The target was a DUF2922 domain-containing protein from Paenibacillaceae.

Target sequence: MKTLEMIFATSDGGTMRITVSNPKIPIDPAQVTAVMDLVVAKQLFATMSGRIIGKKSARVVDQTATPVSIA

Starting antibody Fv, numbered sequentially along each chain: VH: EVQLVESGGGLIQPGGSLRLSCAASGLDEDAYEGHWVRQAPGKGLEWVSVLMLILFNEYADSVKGRFTISRNNSKNTLYLQMNSLRAEDTAIYYCARLDGNFLYSWGQGTLVTVSS VL: DIQMTQSPSSVSASVGDRVTITCRASQGIYYNLAWYQQKPGKAPQLLIYAVSSRASGVPPRFSGSGSGTDFTLTITSLQPEDFASYYCQQQFGTLRITFGGGTKVEIK

Predicted structure:
Amino acid sequence: MKTLEMIFATSDGGTMRITVSNPKIPIDPAQVTAVMDLVVAKQLFATMSGRIIGKKSARVVDQTATPVSIA
Amino acid sequence: EVQLVESGGGLIQPGGSLRLSCAASGLDEDAYEGHWVRQAPGKGLEWVSVLMLILFNEYADSVKGRFTISRNNSKNTLYLQMNSLRAEDTAIYYCARLDGNFLYSWGQGTLVTVSS
Amino acid sequence: DIQMTQSPSSVSASVGDRVTITCRASQGIYYNLAWYQQKPGKAPQLLIYAVSSRASGVPPRFSGSGSGTDFTLTITSLQPEDFASYYCQQQFGTLRITFGGGTKVEIK
């Protein structure tokens, strides 16, 4: 249901999204910042065309689906 | 020089609980991802869980709701609390440390047998 | 989840043979692909990372290649000590990891 999305800038001018399922709520912004700083500092995720060079944004996405009856 | 040592495995009946420990020595940072990976007898590797820092975790669907990963901040120790154990949880459980996106350091494993 | 389909599940080969193992990802993972070797009764060990980079101490007869969704591990001159199981692994876009199903290499 809820997903934390962390968006990073990459060296090729693009972005990379890294997700965490079912994050503990409420979100602690200091802990999110710490994780994102670690990802950048340690290069924990590789990309083909660029490396992660900085933080861009983070958000919690909460998606629901409501069935629509069809006949 | 990083060494990982698992402990806490054993024989348990279905529905029972065990807590696995992974003690690390020679680590120079506590912020790395800690992983549990299991291997049923004669089968392949199955990723179980990860903890990054203290609060960022993921679980394989097969164990979600039954297993809990945690860390003791002062002891350099990763834990896996396993509840509601089932026969299919029988495996050697390895802890492993990620560097980049590959599992660089592995422990020797601890055997968990879930049987009547 | 990104699924990793590894083949073959096993292979019998003679010393000196060339052995090829493949992994296919269910979606593009760029170069976020590793290979592990596991000898009987031992923990897995890192063999290849970032598709094609050999881990420390890995002999040059082991090579990795591929891109996108299709990846290959090649042993160009199989040695007796290469009797082992091999696994591919990915981590991309999430903290979750998936392994391929494994390939057991048996020496005739």

All structures and binding outcomes here were computed, and none was measured in the lab.

## Candidate 1

Heavy-chain L55→P and F56→V were combined with light-chain N32→S. The starting design, the current lead, had no reliable pose from which to read contacts. Given these changes, the variant was expected to fall short of it in binding. The variant also lacked a dependable pose, leaving the loss unexplained.

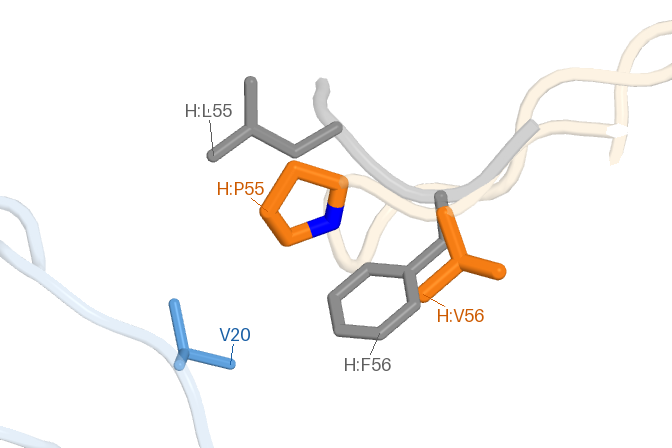
Heavy-chain F56→V and L55→P with target V20, the old binder overlaid on the new pose (old side chains gray, new ones orange, target residues blue). The close-ups each come from a single predicted structure, whose polar contacts are dashed; some don't hold up in repeat predictions, and the text doesn't count them.

## Candidate 2

Heavy-chain E58→Y came with light-chain Y31→L and T94→S, at positions with no assignable contacts. Modelling suggested poorer binding, and the starting design remained the current lead. The pose was again too uncertain to show why.

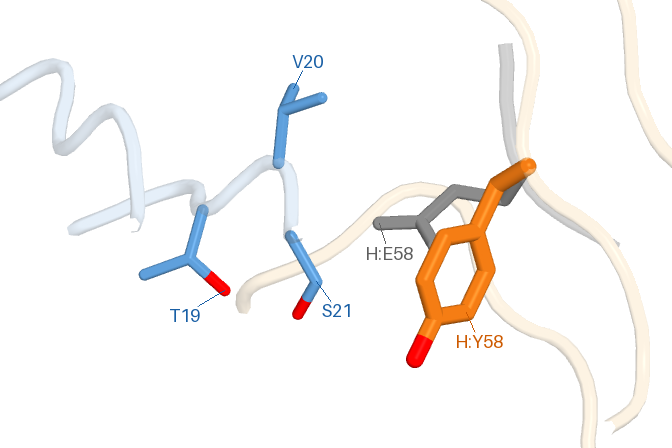
Heavy-chain E58→Y with target T19, V20 and S21.

## Candidate 3

The changes were heavy-chain M52→L and L98→Q and light-chain Y30→S; the old residues' partners were unknown. The predicted effect on binding was strongly favorable, and this became the current lead.

A credible pose emerged. Heavy-chain L52, in CDR-H2, rested against target V35 and F45, while heavy-chain Q98, in CDR-H3, grazed target L44 and F45. Light-chain S30 made no consistent contact. Leucine plausibly suited that hydrophobic patch, but the gain could not be assigned to any one change.

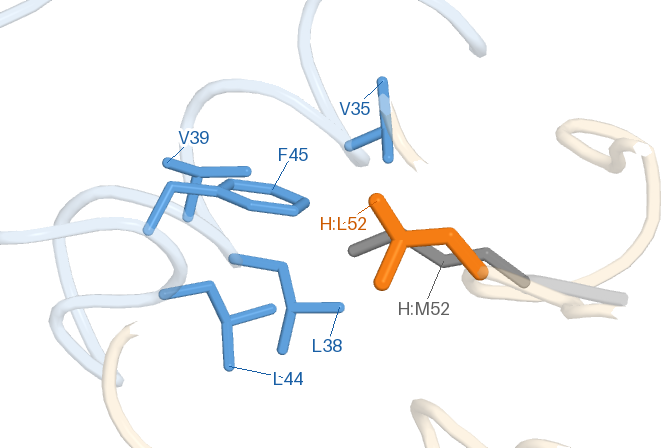
Heavy-chain M52→L with target V35, L38, V39, L44 and F45.

## Candidate 4

Heavy-chain Q98→F replaced the glutamine that grazed target L44 and F45. This CDR-H3 change was predicted to disfavor binding heavily and was dropped. No reliable pose remained. Leucine here had also accompanied uncertain poses, so the site may have needed a polar side chain despite its hydrophobic neighbors.

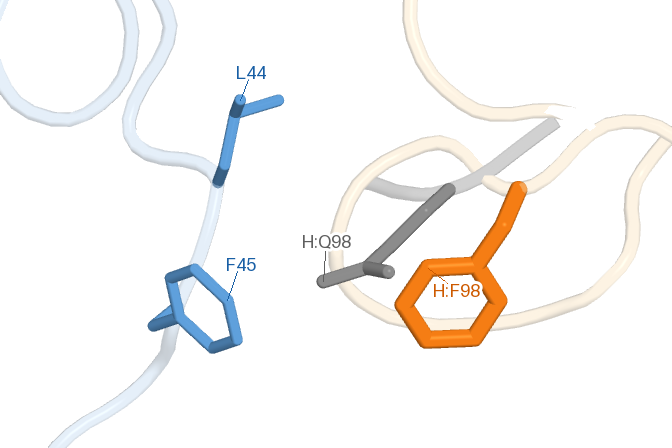
Heavy-chain Q98→F with target L44 and F45.

## Candidate 5

Light-chain G93→P and L95→Y altered CDR-L3. The backbone of G93 had hydrogen-bonded to T19 on a target strand, and L95 had lain against target V20 and F45. Given both changes, the variant was expected to bind far less well than the current lead, and it was set aside.

Its placement was uncertain. Proline lacks an amide hydrogen and restricts the backbone, which could have disrupted pairing with the strand; tyrosine may also have been too bulky.

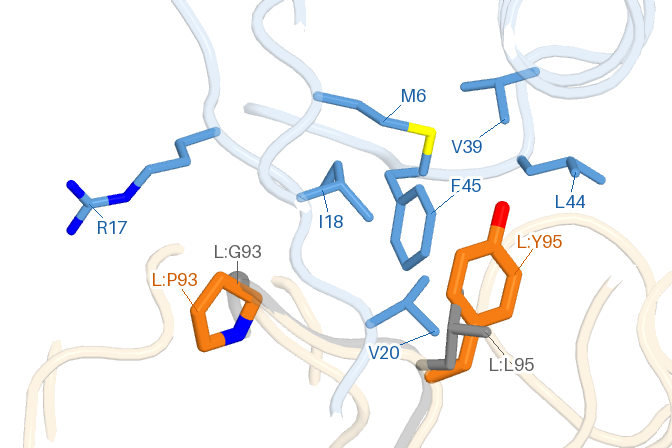
Light-chain L95→Y and G93→P with target R17, I18, V20 and F45 among the residues drawn.

## Candidate 6

Heavy-chain L52→V joined light-chain Q91→F and T94→N. L52 had touched target V35 and F45, Q91 had leaned on F45, and T94 had brushed target I18, T19 and F45. Modelling suggested much poorer binding, so the current lead stood. With no trustworthy pose, the cause was unclear, though all three changes could have disturbed the fit around target F45.

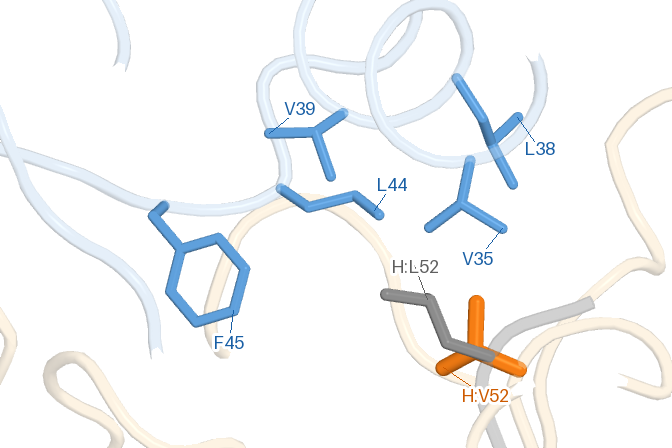
Heavy-chain L52→V with target V35, L38, V39, L44 and F45.

## Candidate 7

The heavy chain received Y32→L, F56→R and E58→G. Y32 had contacted target L38, and F56 had nestled among target L4, Q31, V32 and V35. E58 had sat against target V20 and S21, hydrogen-bonding to the serine's side chain and backbone. The computed effect on binding was strongly unfavorable, and the changes were discarded.

The model could not place this variant with confidence. Putting a charge into a largely hydrophobic site and removing the glutamate's hydrogen bonds were both plausible costs.

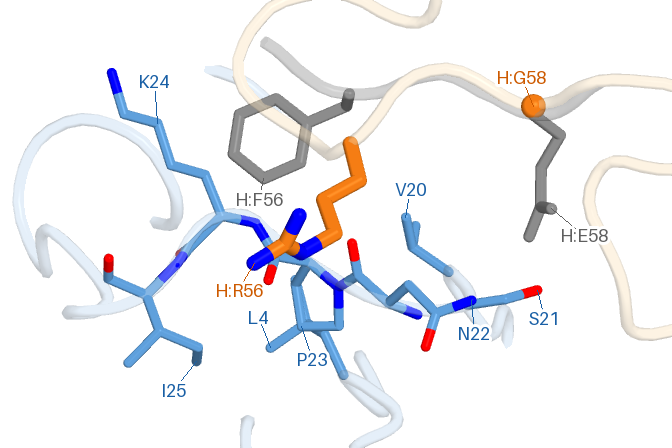
Heavy-chain F56→R and E58→G with target L4, V20, S21 and neighbors, the variant overlaid on the earlier design's pose.

## Candidate 8

Heavy-chain L52→W was paired with light-chain G93→K. The leucine had contacted target V35 and F45, and the glycine had bonded through its backbone to target T19. These changes were predicted to disfavor binding sharply and were not kept. No dependable pose was found. Tryptophan may have overfilled the leucine's space, although the lysine could also have been responsible.

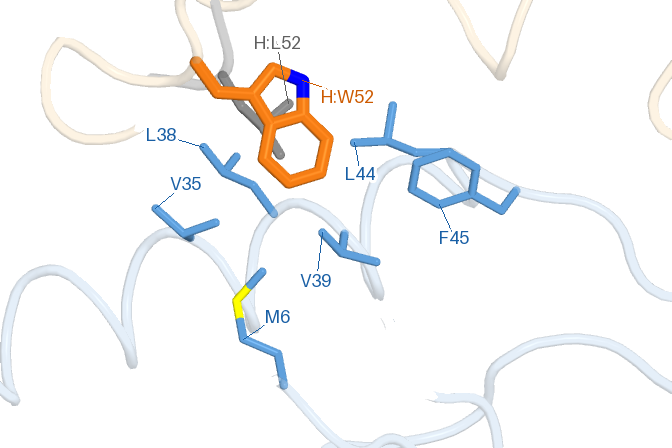
Heavy-chain L52→W with target V35, L38, L44 and F45 among the residues drawn.

## Candidate 9

Heavy-chain Y32→E, L55→G and F56→L came together. Y32 had touched target L38, L55 target K24 and Q31, and F56 target L4, Q31, V32 and V35. Given this set, the variant was expected to fall far short of the current lead in binding, and it went no further.

The pose became unreliable. Glutamate may have been a poor neighbor for target L38, or glycine may have loosened CDR-H2; the changes could not be separated.

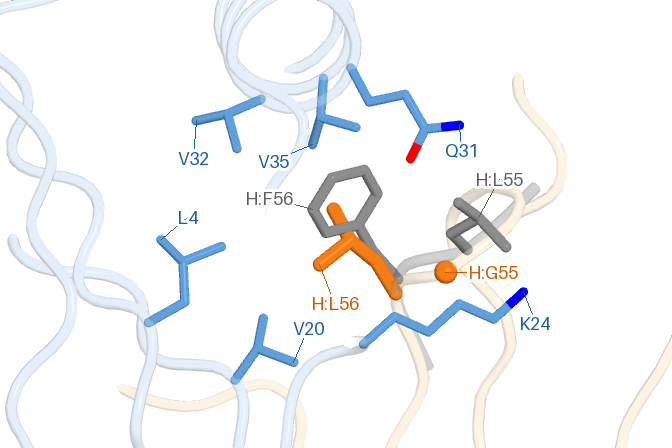
Heavy-chain F56→L and L55→G with target L4, V20, K24, Q31, V32 and V35.

## Candidate 10

Light-chain L95→D replaced the leucine lying against target V20 and F45. Modelling suggested much weaker binding, and leucine was retained. The variant had no credible pose, probably because a carboxylate is costly to bury against nonpolar residues. With candidate 5, this pointed to a need for a moderately sized hydrophobic side chain.

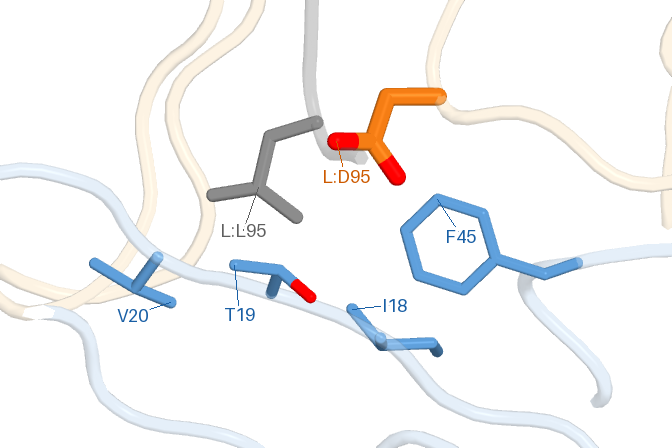
Light-chain L95→D with target I18, T19, V20 and F45.

## Candidate 11

Heavy-chain L52→I accompanied light-chain A50→M. L52 had touched target V35 and F45, and A50, in CDR-L2, target M48. The predicted effect on binding was unfavorable, leaving the current lead in place.

I52 kept target V35 but lost F45, while M50 reached target A46 as well as M48. Heavy-chain E33 gained a salt bridge to target K42, and heavy-chain F56 reached target V20. These additions did not translate into a better result. Isoleucine's branching near the backbone may have fitted less well, though methionine's role was not isolated.

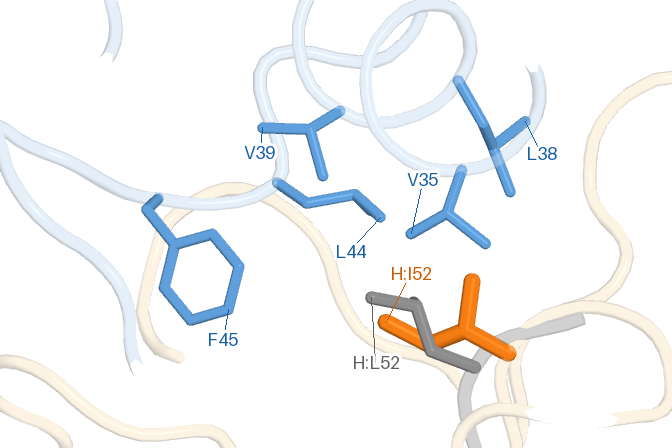
Heavy-chain L52→I with target V35, L38, V39, L44 and F45.

## Candidate 12

Heavy-chain F56→L and G100→L were combined with light-chain G93→L. F56 had contacted target L4, Q31, V32 and V35, while the backbones of G100 and G93 had bonded to target F45 and T19, respectively. Together the changes had a roughly neutral influence on predicted binding and were not carried forward.

Heavy-chain L56 touched target L4, M6, V20 and V35. Heavy-chain L100 shifted its backbone bonding to target Q43 and L44 and lay against Q43 and A46. Light-chain L93 kept the bonds to target T19 and added contact with M16, while light-chain T94 bonded to T19's backbone. Preserved hydrophobic contact and backbone pairing probably explained the tolerance, making F56→L alone an unlikely cause of candidate 9's loss.

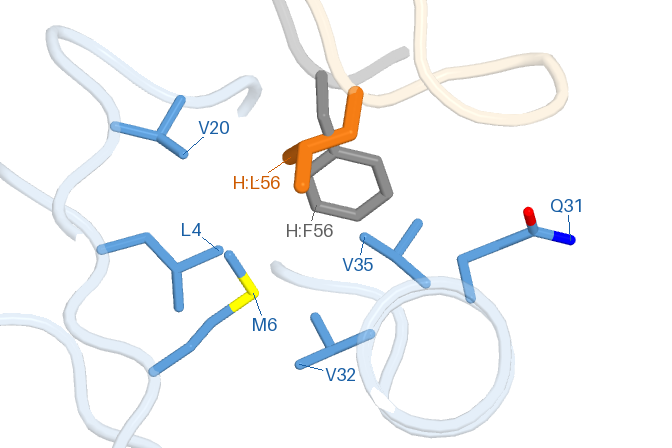
Heavy-chain F56→L with target L4, M6, V20, Q31, V32 and V35.

## Candidate 13

Heavy-chain D28→N and Y104→D came with light-chain Q91→N. D28 had formed a salt bridge with target K42, Y104 had no consistent target contact, and Q91 had leaned on target F45. Given these changes, the variant was expected to bind far worse than the current lead and was dropped.

No reliable pose remained. Losing the charge pair or shortening the side chain beside target F45 could have contributed, as could an indirect effect on CDR-H3.

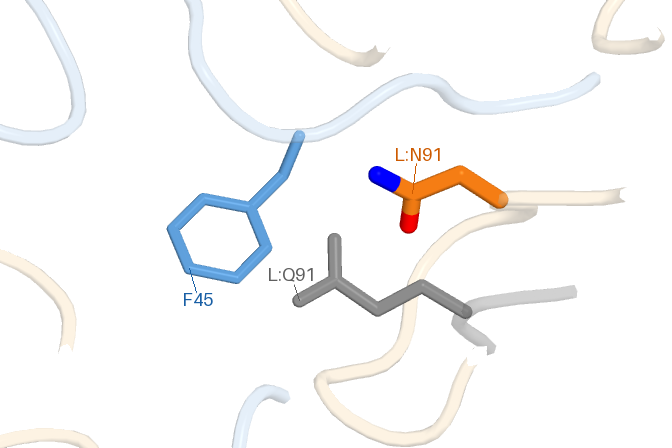
Light-chain Q91→N with target F45.

## Candidate 14

Light-chain N32→T changed a CDR-L1 residue that had touched target T47. Modelling suggested better binding, and the variant became the current lead.

T32 itself made no consistent target contact. Light-chain Y31 and T94 gained hydrogen bonds to the backbones of target A46 and T19, respectively. Heavy-chain L52 gained contact with target L44, while heavy-chain L55 lost target Q31. The benefit therefore seemed indirect, perhaps from neighboring loops settling differently.

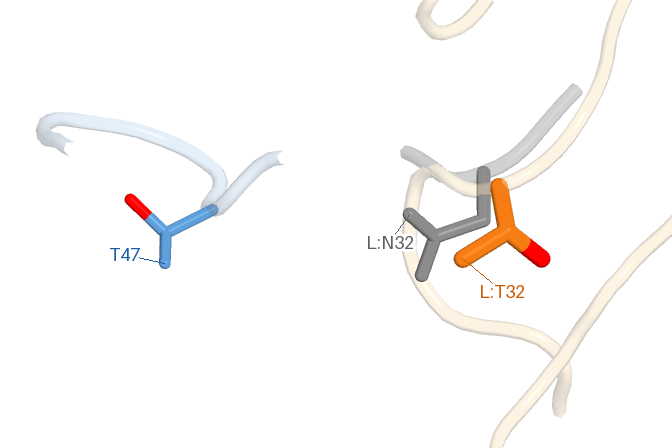
Light-chain N32→T with target T47.

## Candidate 15

Heavy-chain N57→V and N101→I replaced two asparagines. N57 had only brushed target V20 and S21. N101 had paired backbones with target L44, rested on F45 and hydrogen-bonded to the backbone of A46. The computed effect on binding was strongly unfavorable, and both asparagines stayed.

The variant could not be placed reliably. N101→I was the likelier cause, since isoleucine's side chain cannot hydrogen-bond, but it was not tested alone.

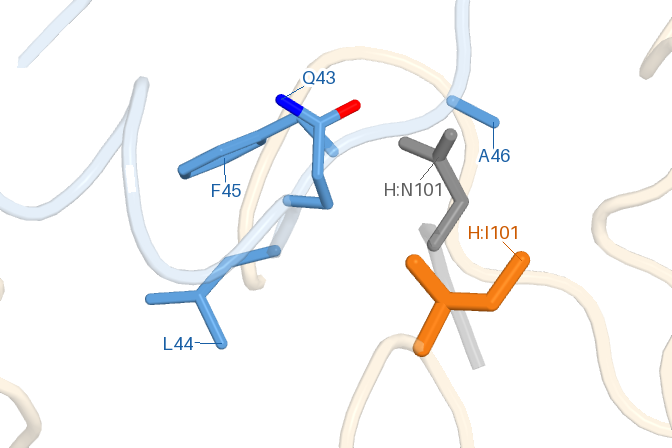
Heavy-chain N101→I with target Q43, L44, F45 and A46.

## Candidate 16

Heavy-chain A31→N and L55→S were made together. A31 had no consistent target contact, and L55 had lain against target K24. The pair was predicted to favor binding and became the current lead.

Heavy-chain N31 stayed clear of the target, while S55 hydrogen-bonded to target Q31. Heavy-chain D30 gained a salt bridge to target K42, and heavy-chain L52 lost a contact with target L38. The new polar interactions may have supplied the gain, though neither change could be credited alone.

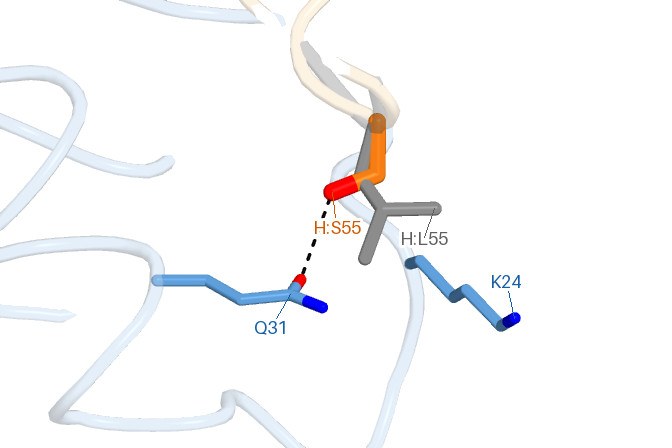
Heavy-chain L55→S with target K24 and Q31.

## What the predictions favored

Candidate 16 was the best overall, carrying heavy-chain A31→N, M52→L, L55→S and L98→Q and light-chain Y30→S and N32→T. Its predicted binding was far better than the starting design's, although the modelled interface was only moderately confident.

Final sequence: VH: EVQLVESGGGLIQPGGSLRLSCAASGLDEDNYEGHWVRQAPGKGLEWVSVLLLISFNEYADSVKGRFTISRNNSKNTLYLQMNSLRAEDTAIYYCARQDGNFLYSWGQGTLVTVSS VL: DIQMTQSPSSVSASVGDRVTITCRASQGISYTLAWYQQKPGKAPQLLIYAVSSRASGVPPRFSGSGSGTDFTLTITSLQPEDFASYYCQQQFGTLRITFGGGTKVEIK

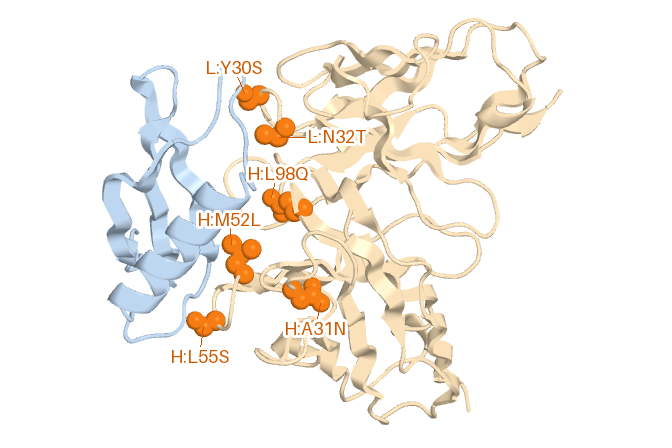
The final complex, with the target pale blue, the binder pale orange and side chains that differ from the start as orange spheres.

The predictions favored hydrophobic side chains against the target's helix and neighboring nonpolar surface. Heavy-chain Y32, L52, L53 and F56 covered the area around target V35 and L38, and light-chain L95 met V20 and F45. Shape appeared to matter: leucine did best at heavy-chain 52, whereas heavy-chain 56 accepted phenylalanine or, in one combination, leucine.

Polar groups were favored around that patch. Acidic heavy-chain D28, D30 and E33 paired with target K42, although heavy-chain R97 placed a like charge nearby. Heavy-chain Q98, G100 and N101 bonded to the backbone of the target's Q43–A46 loop, with light-chain Q91 against F45. Light-chain G93 and T94 and heavy-chain E58 held the target strand at T19 and S21, and heavy-chain S55 bonded to target Q31.

The clearest changes to avoid were an aromatic ring at heavy-chain 98 and an acidic residue at light-chain 95. Less directly, the predictions argued against charges or oversized side chains in the hydrophobic patch, proline at light-chain 93, and losing the polar groups at heavy-chain 28, 58 and 101.